Client: The target is a bacterial RelE-domain-containing protein: MTYKLVLSDEVRKQLKKMDKHVGLMLAKDMKKRLDGLTNPRQIGKALTGQFKGLWRYRVGSYRVICHIIDDELVVLALEVGHRKEIYK

The starting nanobody, numbered sequentially, is: QVQLQESGGGLVQAGGSLRLSCAASGGYARLIPMAWFRQAPGKAREFAAGISSNGLRTDYEDSVKGRFTISRDNAKNTMYLQMNSLKPEDTAVYYCAALSLRALFGGWREENVHYWGKGTQVTVSS

This is the structural model for those sequences.
Amino acid sequence: MTYKLVLSDEVRKQLKKMDKHVGLMLAKDMKKRLDGLTNPRQIGKALTGQFKGLWRYRVGSYRVICHIIDDELVVLALEVGHRKEIYK
Amino acid sequence: QVQLQESGGGLVQAGGSLRLSCAASGGYARLIPMAWFRQAPGKAREFAAGISSNGLRTDYEDSVKGRFTISRDNAKNTMYLQMNSLKPEDTAVYYCAALSLRALFGGWREENVHYWGKGTQVTVSS
Repeated sequence: MTYKLVLSDEVRKQLKKMDKHVGLMLAKDMKKRLDGLTNPRQIGKALTGQFKGLWRYRVGSYRVICHIIDDELVVLALEVGHRKEIYK
Repeated sequence: QVQLQESGGGLVQAGGSLRLSCAASGGYARLIPMAWFRQAPGKAREFAAGISSNGLRTDYEDSVKGRFTISRDNAKNTMYLQMNSLKPEDTAVYYCAALSLRALFGGWREENVHYWGKGTQVTVSS
């Protein structure tokens, strides 16, 4: 069983606000890294505190905050940003 | 797309209570931070209360601390604002907002709002 990467409307808006080339490359890198995973929790970092229940992934110099929806086999990207802007 | 609809506003006497609701639909609204903003007559819209997606963090503007309680029921995709000990200065249009996760770092500011409700009027008479 594999998980599908799904981008929230918020992430799609964030990618569109970037330089066009950067946004397209980041979208491709996110798909390459996060789409089709068999165990999304193995490569991600579980967040704590106010973010408990969410997961952080590294995609190059960017960080992606996701929710894992096991019943739908979905990794839902909720936020993306440069590591200096979101999370270390 | 997320759509937000407020309810529960109305007229109440000072010292009274109201409970506002914000029903969210579309997208994955249960997974993002939500907040109440309010706009008093002739004033800018201001933050009143905010809640993280998992409900473990709540924040309040100083003028409402101890009187207002924000909560959410993610099974129903609904956020609530329990308003107690209401004062005439609480009179405002109250807006439901859904925010970027960045609000939990950079504050409950309008620049972090992705979606707004249409607002519900709360009027507190003396």

Consultant: All structures here are modeled, so every effect on binding is a prediction rather than a measurement.

Client: What does the first step, S52G/Y115F, do to the nanobody?

Consultant: Predicted affinity decreases, so the starting design stays as the parent. Ser52 in CDR2 only grazes target Gln50, as Tyr115 in CDR3 does target Asp9. The variant cannot be placed reliably, and neither mutation can be blamed alone.

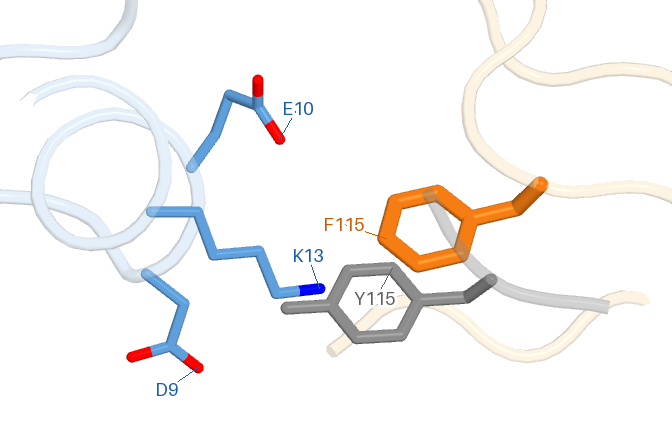
Y115F, with the old side chain gray, the new one orange, and target Asp9, Glu10 and Lys13 blue. These views use one predicted model apiece and draw its polar contacts as dashes; the text goes by what most predictions agree on, which may be fewer bonds.

Client: What about L104H in CDR3?

Consultant: It is expected to reduce affinity. Leu104 rests against target Gln50 and Phe51, a patch that may suit a hydrophobic side chain better than polar histidine, though the variant's binding mode is uncertain.

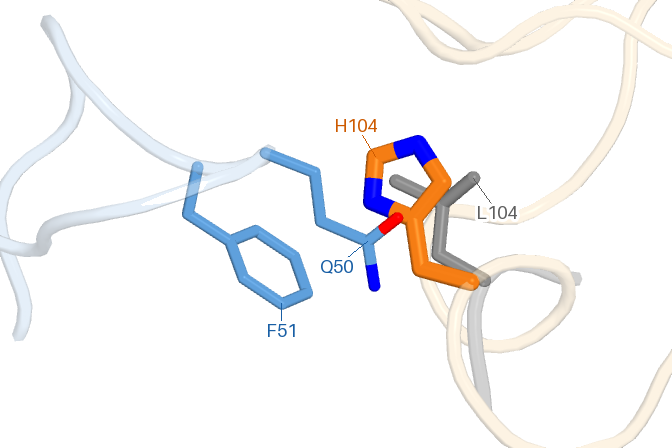
L104H beside target Gln50 and Phe51.

Client: And N54G/F105L?

Consultant: Computed binding goes down. Asn54 in CDR2 hydrogen-bonds to the target backbone at Gly49, Gln50 and Lys52, while Phe105 in CDR3 lies against target Phe51 and Ile86. Glycine has no side chain to offer such bonds, a plausible cause, but the mutations come together and yield no dependable complex.

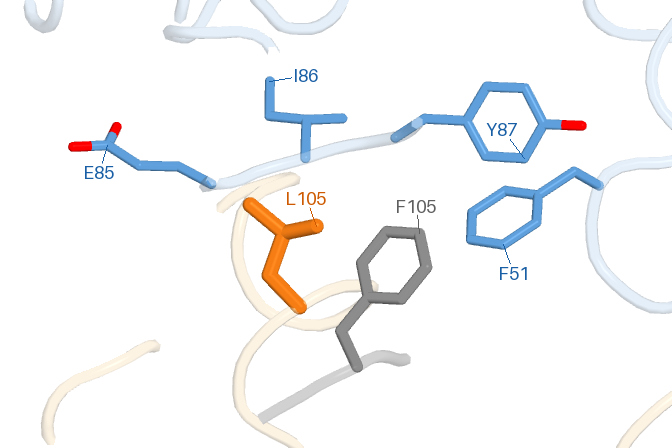
F105L overlaid on the parent's pose, near target Phe51 and Ile86.

Client: How does L104R fare?

Consultant: Predicted affinity decreases. The variant's placement is unclear, but as with histidine, a polar group probably substitutes poorly for leucine against target Gln50 and Phe51.

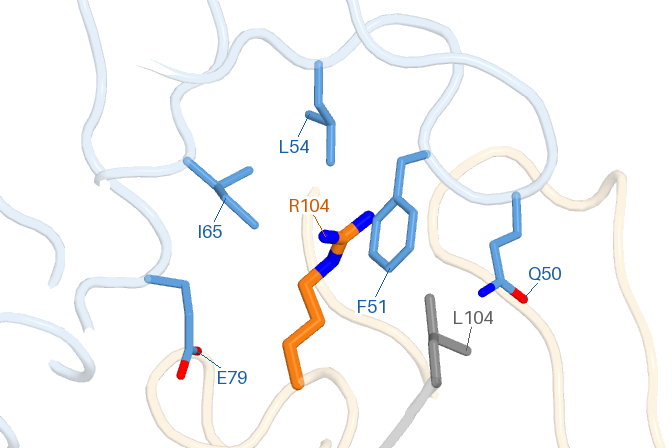
L104R overlaid on the parent's pose, near target Gln50, Phe51 and Glu79.

Client: What happens with G106S in CDR3?

Consultant: Computed binding goes up, and this becomes the parent. Neither residue keeps a steady hold on the target, although binder Asn54 now packs against target Gln50. Serine may restrain the loop, since it allows fewer backbone shapes than glycine.

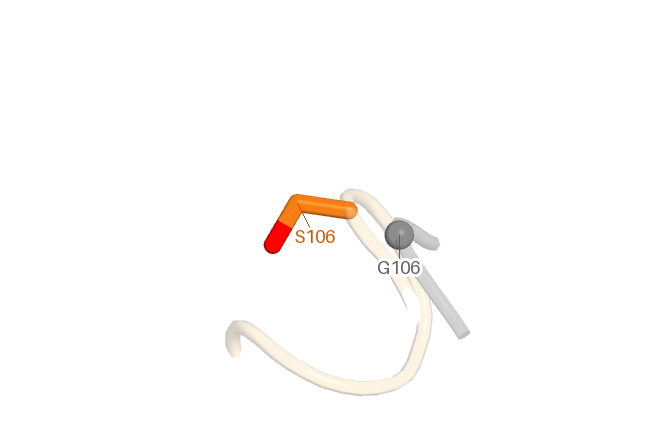
G106S, with no target residue close enough to draw.

Client: What about R57G/H114F?

Consultant: The pair is expected to enhance affinity, and both carry forward. In CDR2, Gly57 gives up arginine's hydrogen bond and packing with target Gln50. In CDR3, Phe114 keeps histidine's contact with target Glu10 and adds Gln14, while binder Leu101 loses target Leu78. The larger ring or a more flexible CDR2 may help, but their contributions cannot be separated.

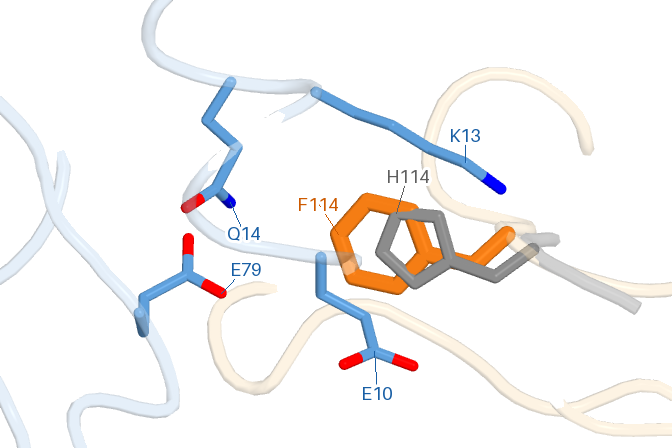
H114F near target Glu10, Lys13 and Gln14.

Client: And A29V in CDR1?

Consultant: Predicted affinity increases, so Val29 joins the parent. Neither alanine nor valine consistently touches the target, and binder Gln1 loses its backbone hydrogen bond to target Asp9. The contacts do not explain this gain.

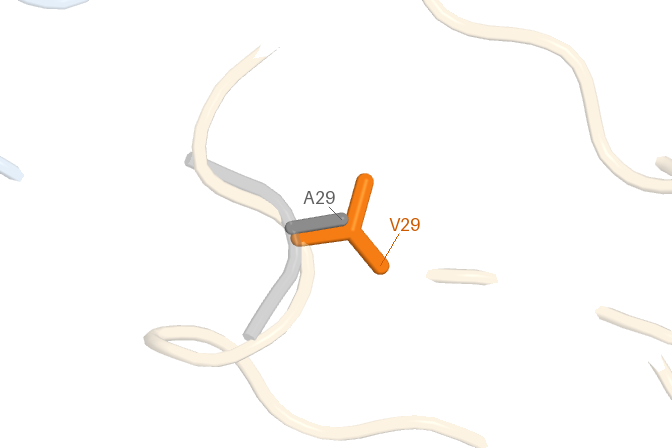
A29V, with no target residue within drawing range.

Client: What does R102L/L104T do in CDR3?

Consultant: Computed binding goes down sharply. Arg102 forms salt bridges with target Glu79 and Glu85 and hydrogen-bonds to the backbone of target Val80, which a leucine side chain cannot do. Threonine also offers target Gln50 and Phe51 less hydrophobic surface than Leu104. Either loss could matter, and no trustworthy pose emerges.

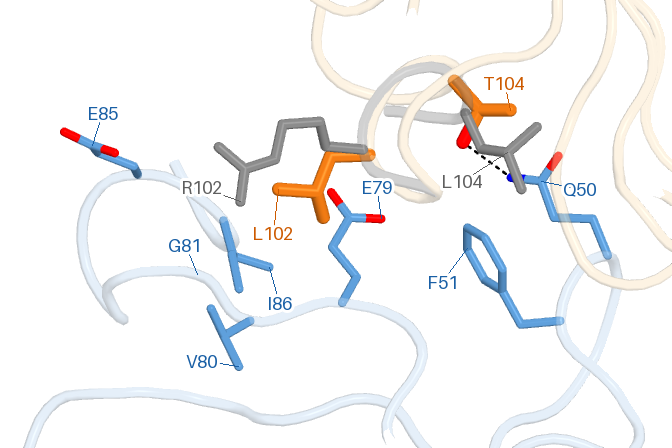
R102L/L104T among target Gln50, Phe51, Glu79, Val80 and Glu85.

Client: How about L56R in CDR2?

Consultant: This step is expected to reduce affinity. Leu56 just brushes target Gly49 and Gln50, whereas arginine lies against target Lys52. Bringing positive charges together may carry a cost in this parent.

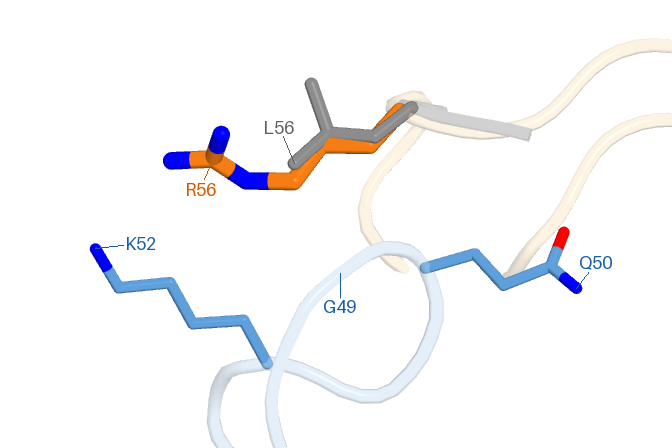
L56R beside target Gly49, Gln50 and Lys52.

Client: And L31M/L101F?

Consultant: Predicted affinity decreases steeply. Met31 in CDR1 retains leucine's contacts with target His67 and Leu78. Phe101 in CDR3 keeps target Phe51, Leu54, Ile65 and Glu79 and adds Leu78. Elsewhere, binder Tyr28 gains target Ser8, but binder Arg102 loses its hydrogen bond to target Val80. The bulkier ring may displace its neighbor, though methionine could share the blame.

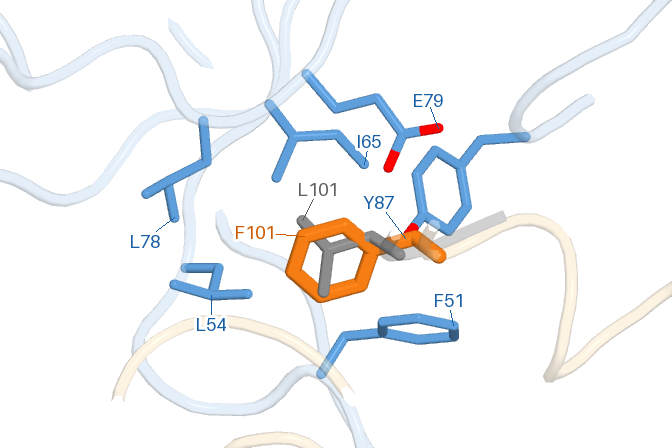
L101F among target Phe51, Leu54, Ile65, Leu78 and Glu79.

Client: What comes of G55S/F105L?

Consultant: Computed binding goes up, making this the new parent. Position 55 in CDR2 has no stable target contact either way, but neighboring Leu56 now settles against target Gly49. Leu105 keeps target Phe51 and Ile86 while dropping Glu85. Leucine evidently can serve here, which casts suspicion on N54G in the earlier pair, although the parents differ.

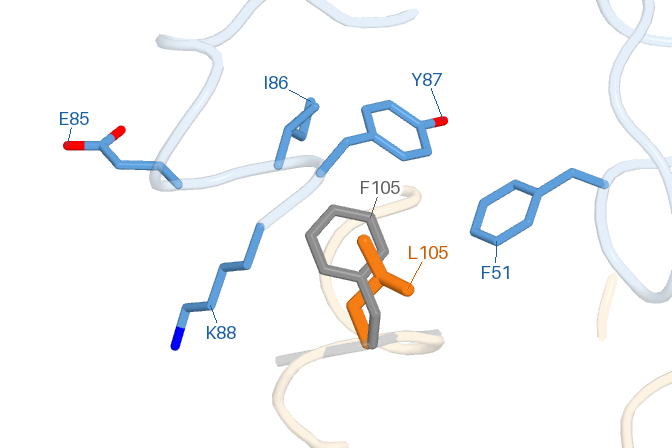
F105L near target Phe51, Glu85 and Ile86.

Client: What about I32L/R109T?

Consultant: Predicted affinity is about the same, so the parent stays. In CDR1, Ile32 skims target Glu10 and Leu78, while Leu32 sits more fully against Glu10. Binder Tyr28 gains target Ile69, and position 109 in CDR3 has no lasting contact before or after.

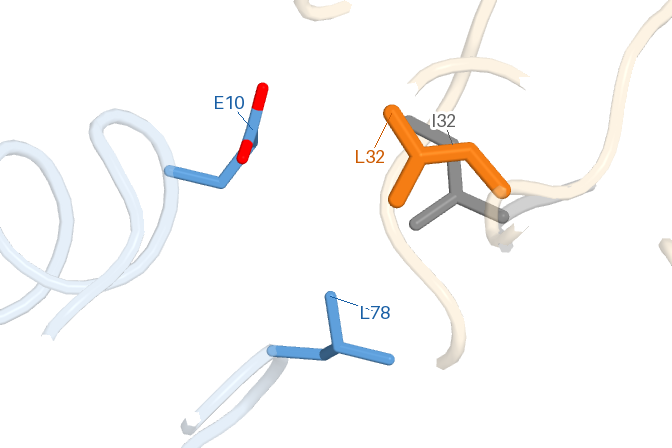
I32L beside target Glu10 and Leu78.

Client: And R109T alone?

Consultant: Computed binding holds level, and the mutation is not kept. That fits a position where neither arginine nor threonine steadily engages the target.

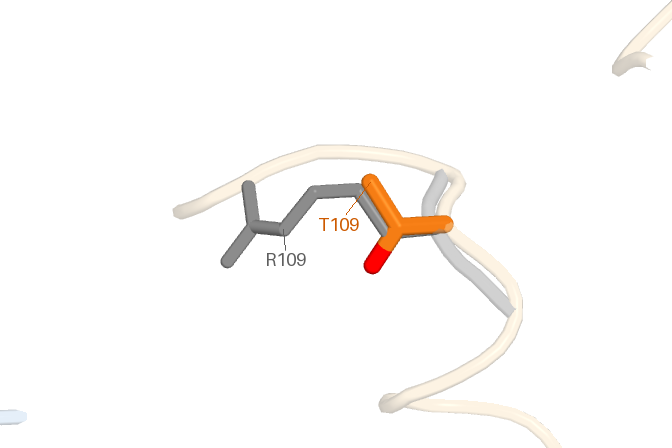
R109T, with no target residue near enough to show.

Client: How does L56I/F114L fare?

Consultant: It is expected to reduce affinity. Ile56 keeps target Gly49 and adds Gln50, and Leu114 meets target Glu10 as phenylalanine does. These contacts leave the decline unexplained, though the altered branching or the lost ring could matter.

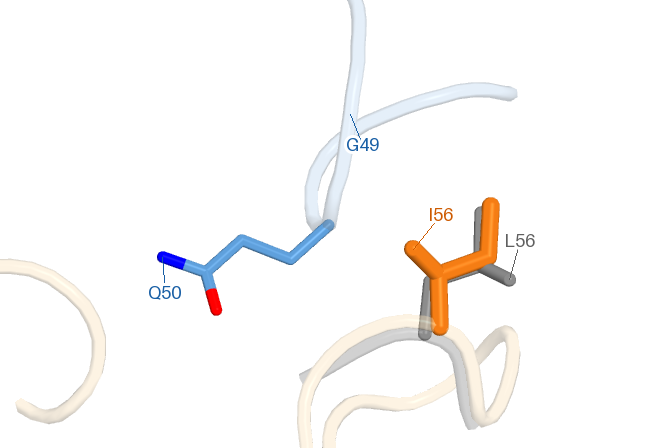
L56I beside target Gly49 and Gln50.

Client: What does S52Y do?

Consultant: Predicted affinity decreases greatly. In this parent, Ser52 nestles against target Gln50. Tyrosine may be too large for that space, but the variant has no reliable placement to confirm it.

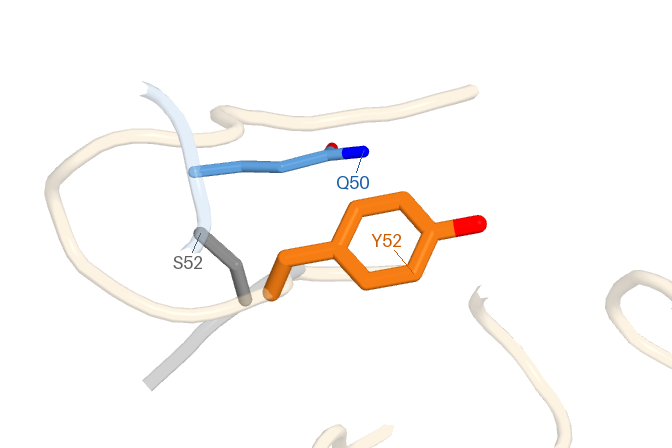
S52Y overlaid on the parent's pose, beside target Gln50.

Client: And I32L by itself?

Consultant: Expected affinity is essentially unchanged, so Ile32 stays. Leucine again trades glancing contacts with target Glu10 and Leu78 for packing against Glu10, apparently an even exchange.

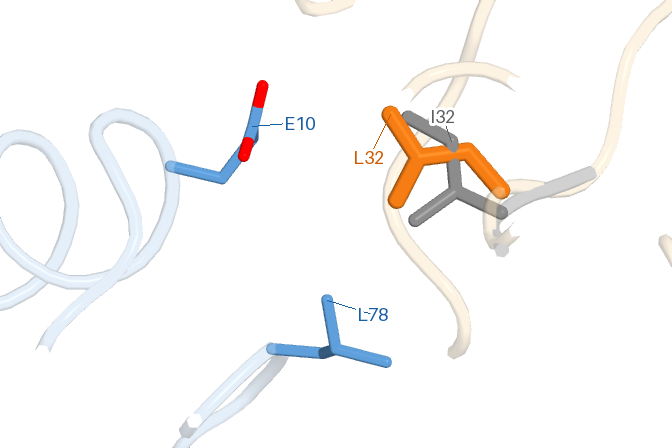
I32L alone, near target Glu10 and Leu78.

Client: What about L56R/R109T?

Consultant: Computed binding hardly moves, and the parent stands. Arg56 keeps leucine's contact with target Gly49 and again approaches target Lys52, while Thr109 stays unengaged. The like charges therefore do not always impose a net penalty; the newer parent or R109T may account for the difference.

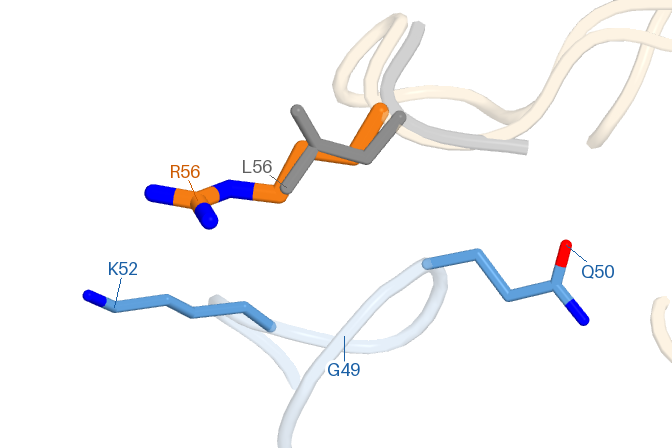
L56R near target Gly49, Gln50 and Lys52.

Client: And Y115K?

Consultant: This mutation is expected to reduce affinity substantially. Tyr115 now packs against target Glu10 and hydrogen-bonds to it, whereas lysine finds no steady partner despite its complementary charge. Binder Ser52, Leu56 and Ser100 also lose their respective contacts with target Gln50, Gly49 and Glu79, suggesting that tyrosine helps seat the wider interface.

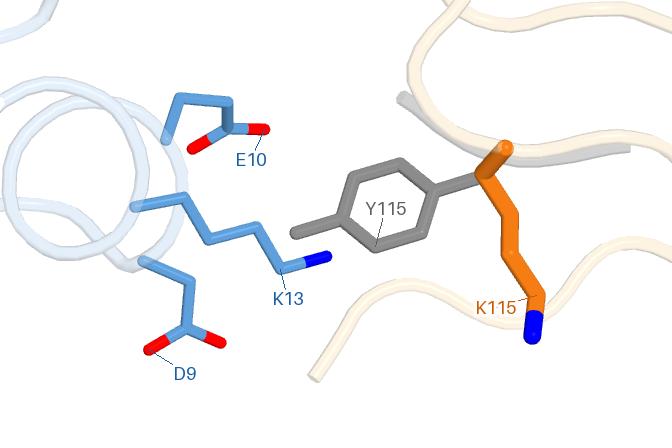
Y115K near target Asp9, Glu10 and Lys13.

Client: Which design comes out best overall?

Consultant: The one carrying A29V/G55S/R57G/F105L/G106S/H114F. Its predicted binding is far better than the starting design's, with moderate confidence in the modeled interface. Its sequence is: QVQLQESGGGLVQAGGSLRLSCAASGGYVRLIPMAWFRQAPGKAREFAAGISSNSLGTDYEDSVKGRFTISRDNAKNTMYLQMNSLKPEDTAVYYCAALSLRALLSGWREENVFYWGKGTQVTVSS

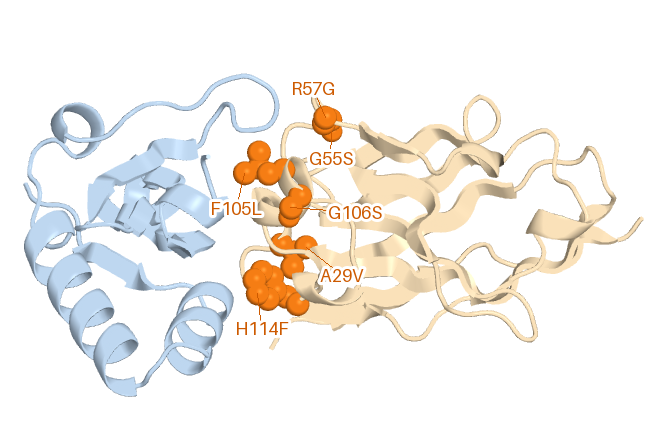
The final complex, with the target pale blue, the binder pale orange and side chains that differ from the start as orange spheres.

Client: What does this target want from a binder?

Consultant: The predictions favor medium-sized hydrophobic side chains around target Phe51. Binder Leu101, Leu104 and Leu105 all meet it, and between them reach target Leu54, Ile65 and Ile86. Binder Tyr28 and Leu31 extend the packing to target Leu76, His67 and Leu78.

They also favor keeping specific polar partners: binder Arg102 for target Glu79 and Glu85, binder Ser100 for Glu79, and binder Asn54 for the target backbone around Gln50. Aromatic residues at binder 114 and 115 appear to suit target Glu10, and serine suits binder 52. Binder Val29 and Ser106 help without steady contacts of their own.

The predictions argue against polar replacements at binder 104, tyrosine at 52 and lysine at 115. Enlarging Leu101 or replacing Asn54 or Arg102 also looks risky, although that evidence comes only from paired mutations.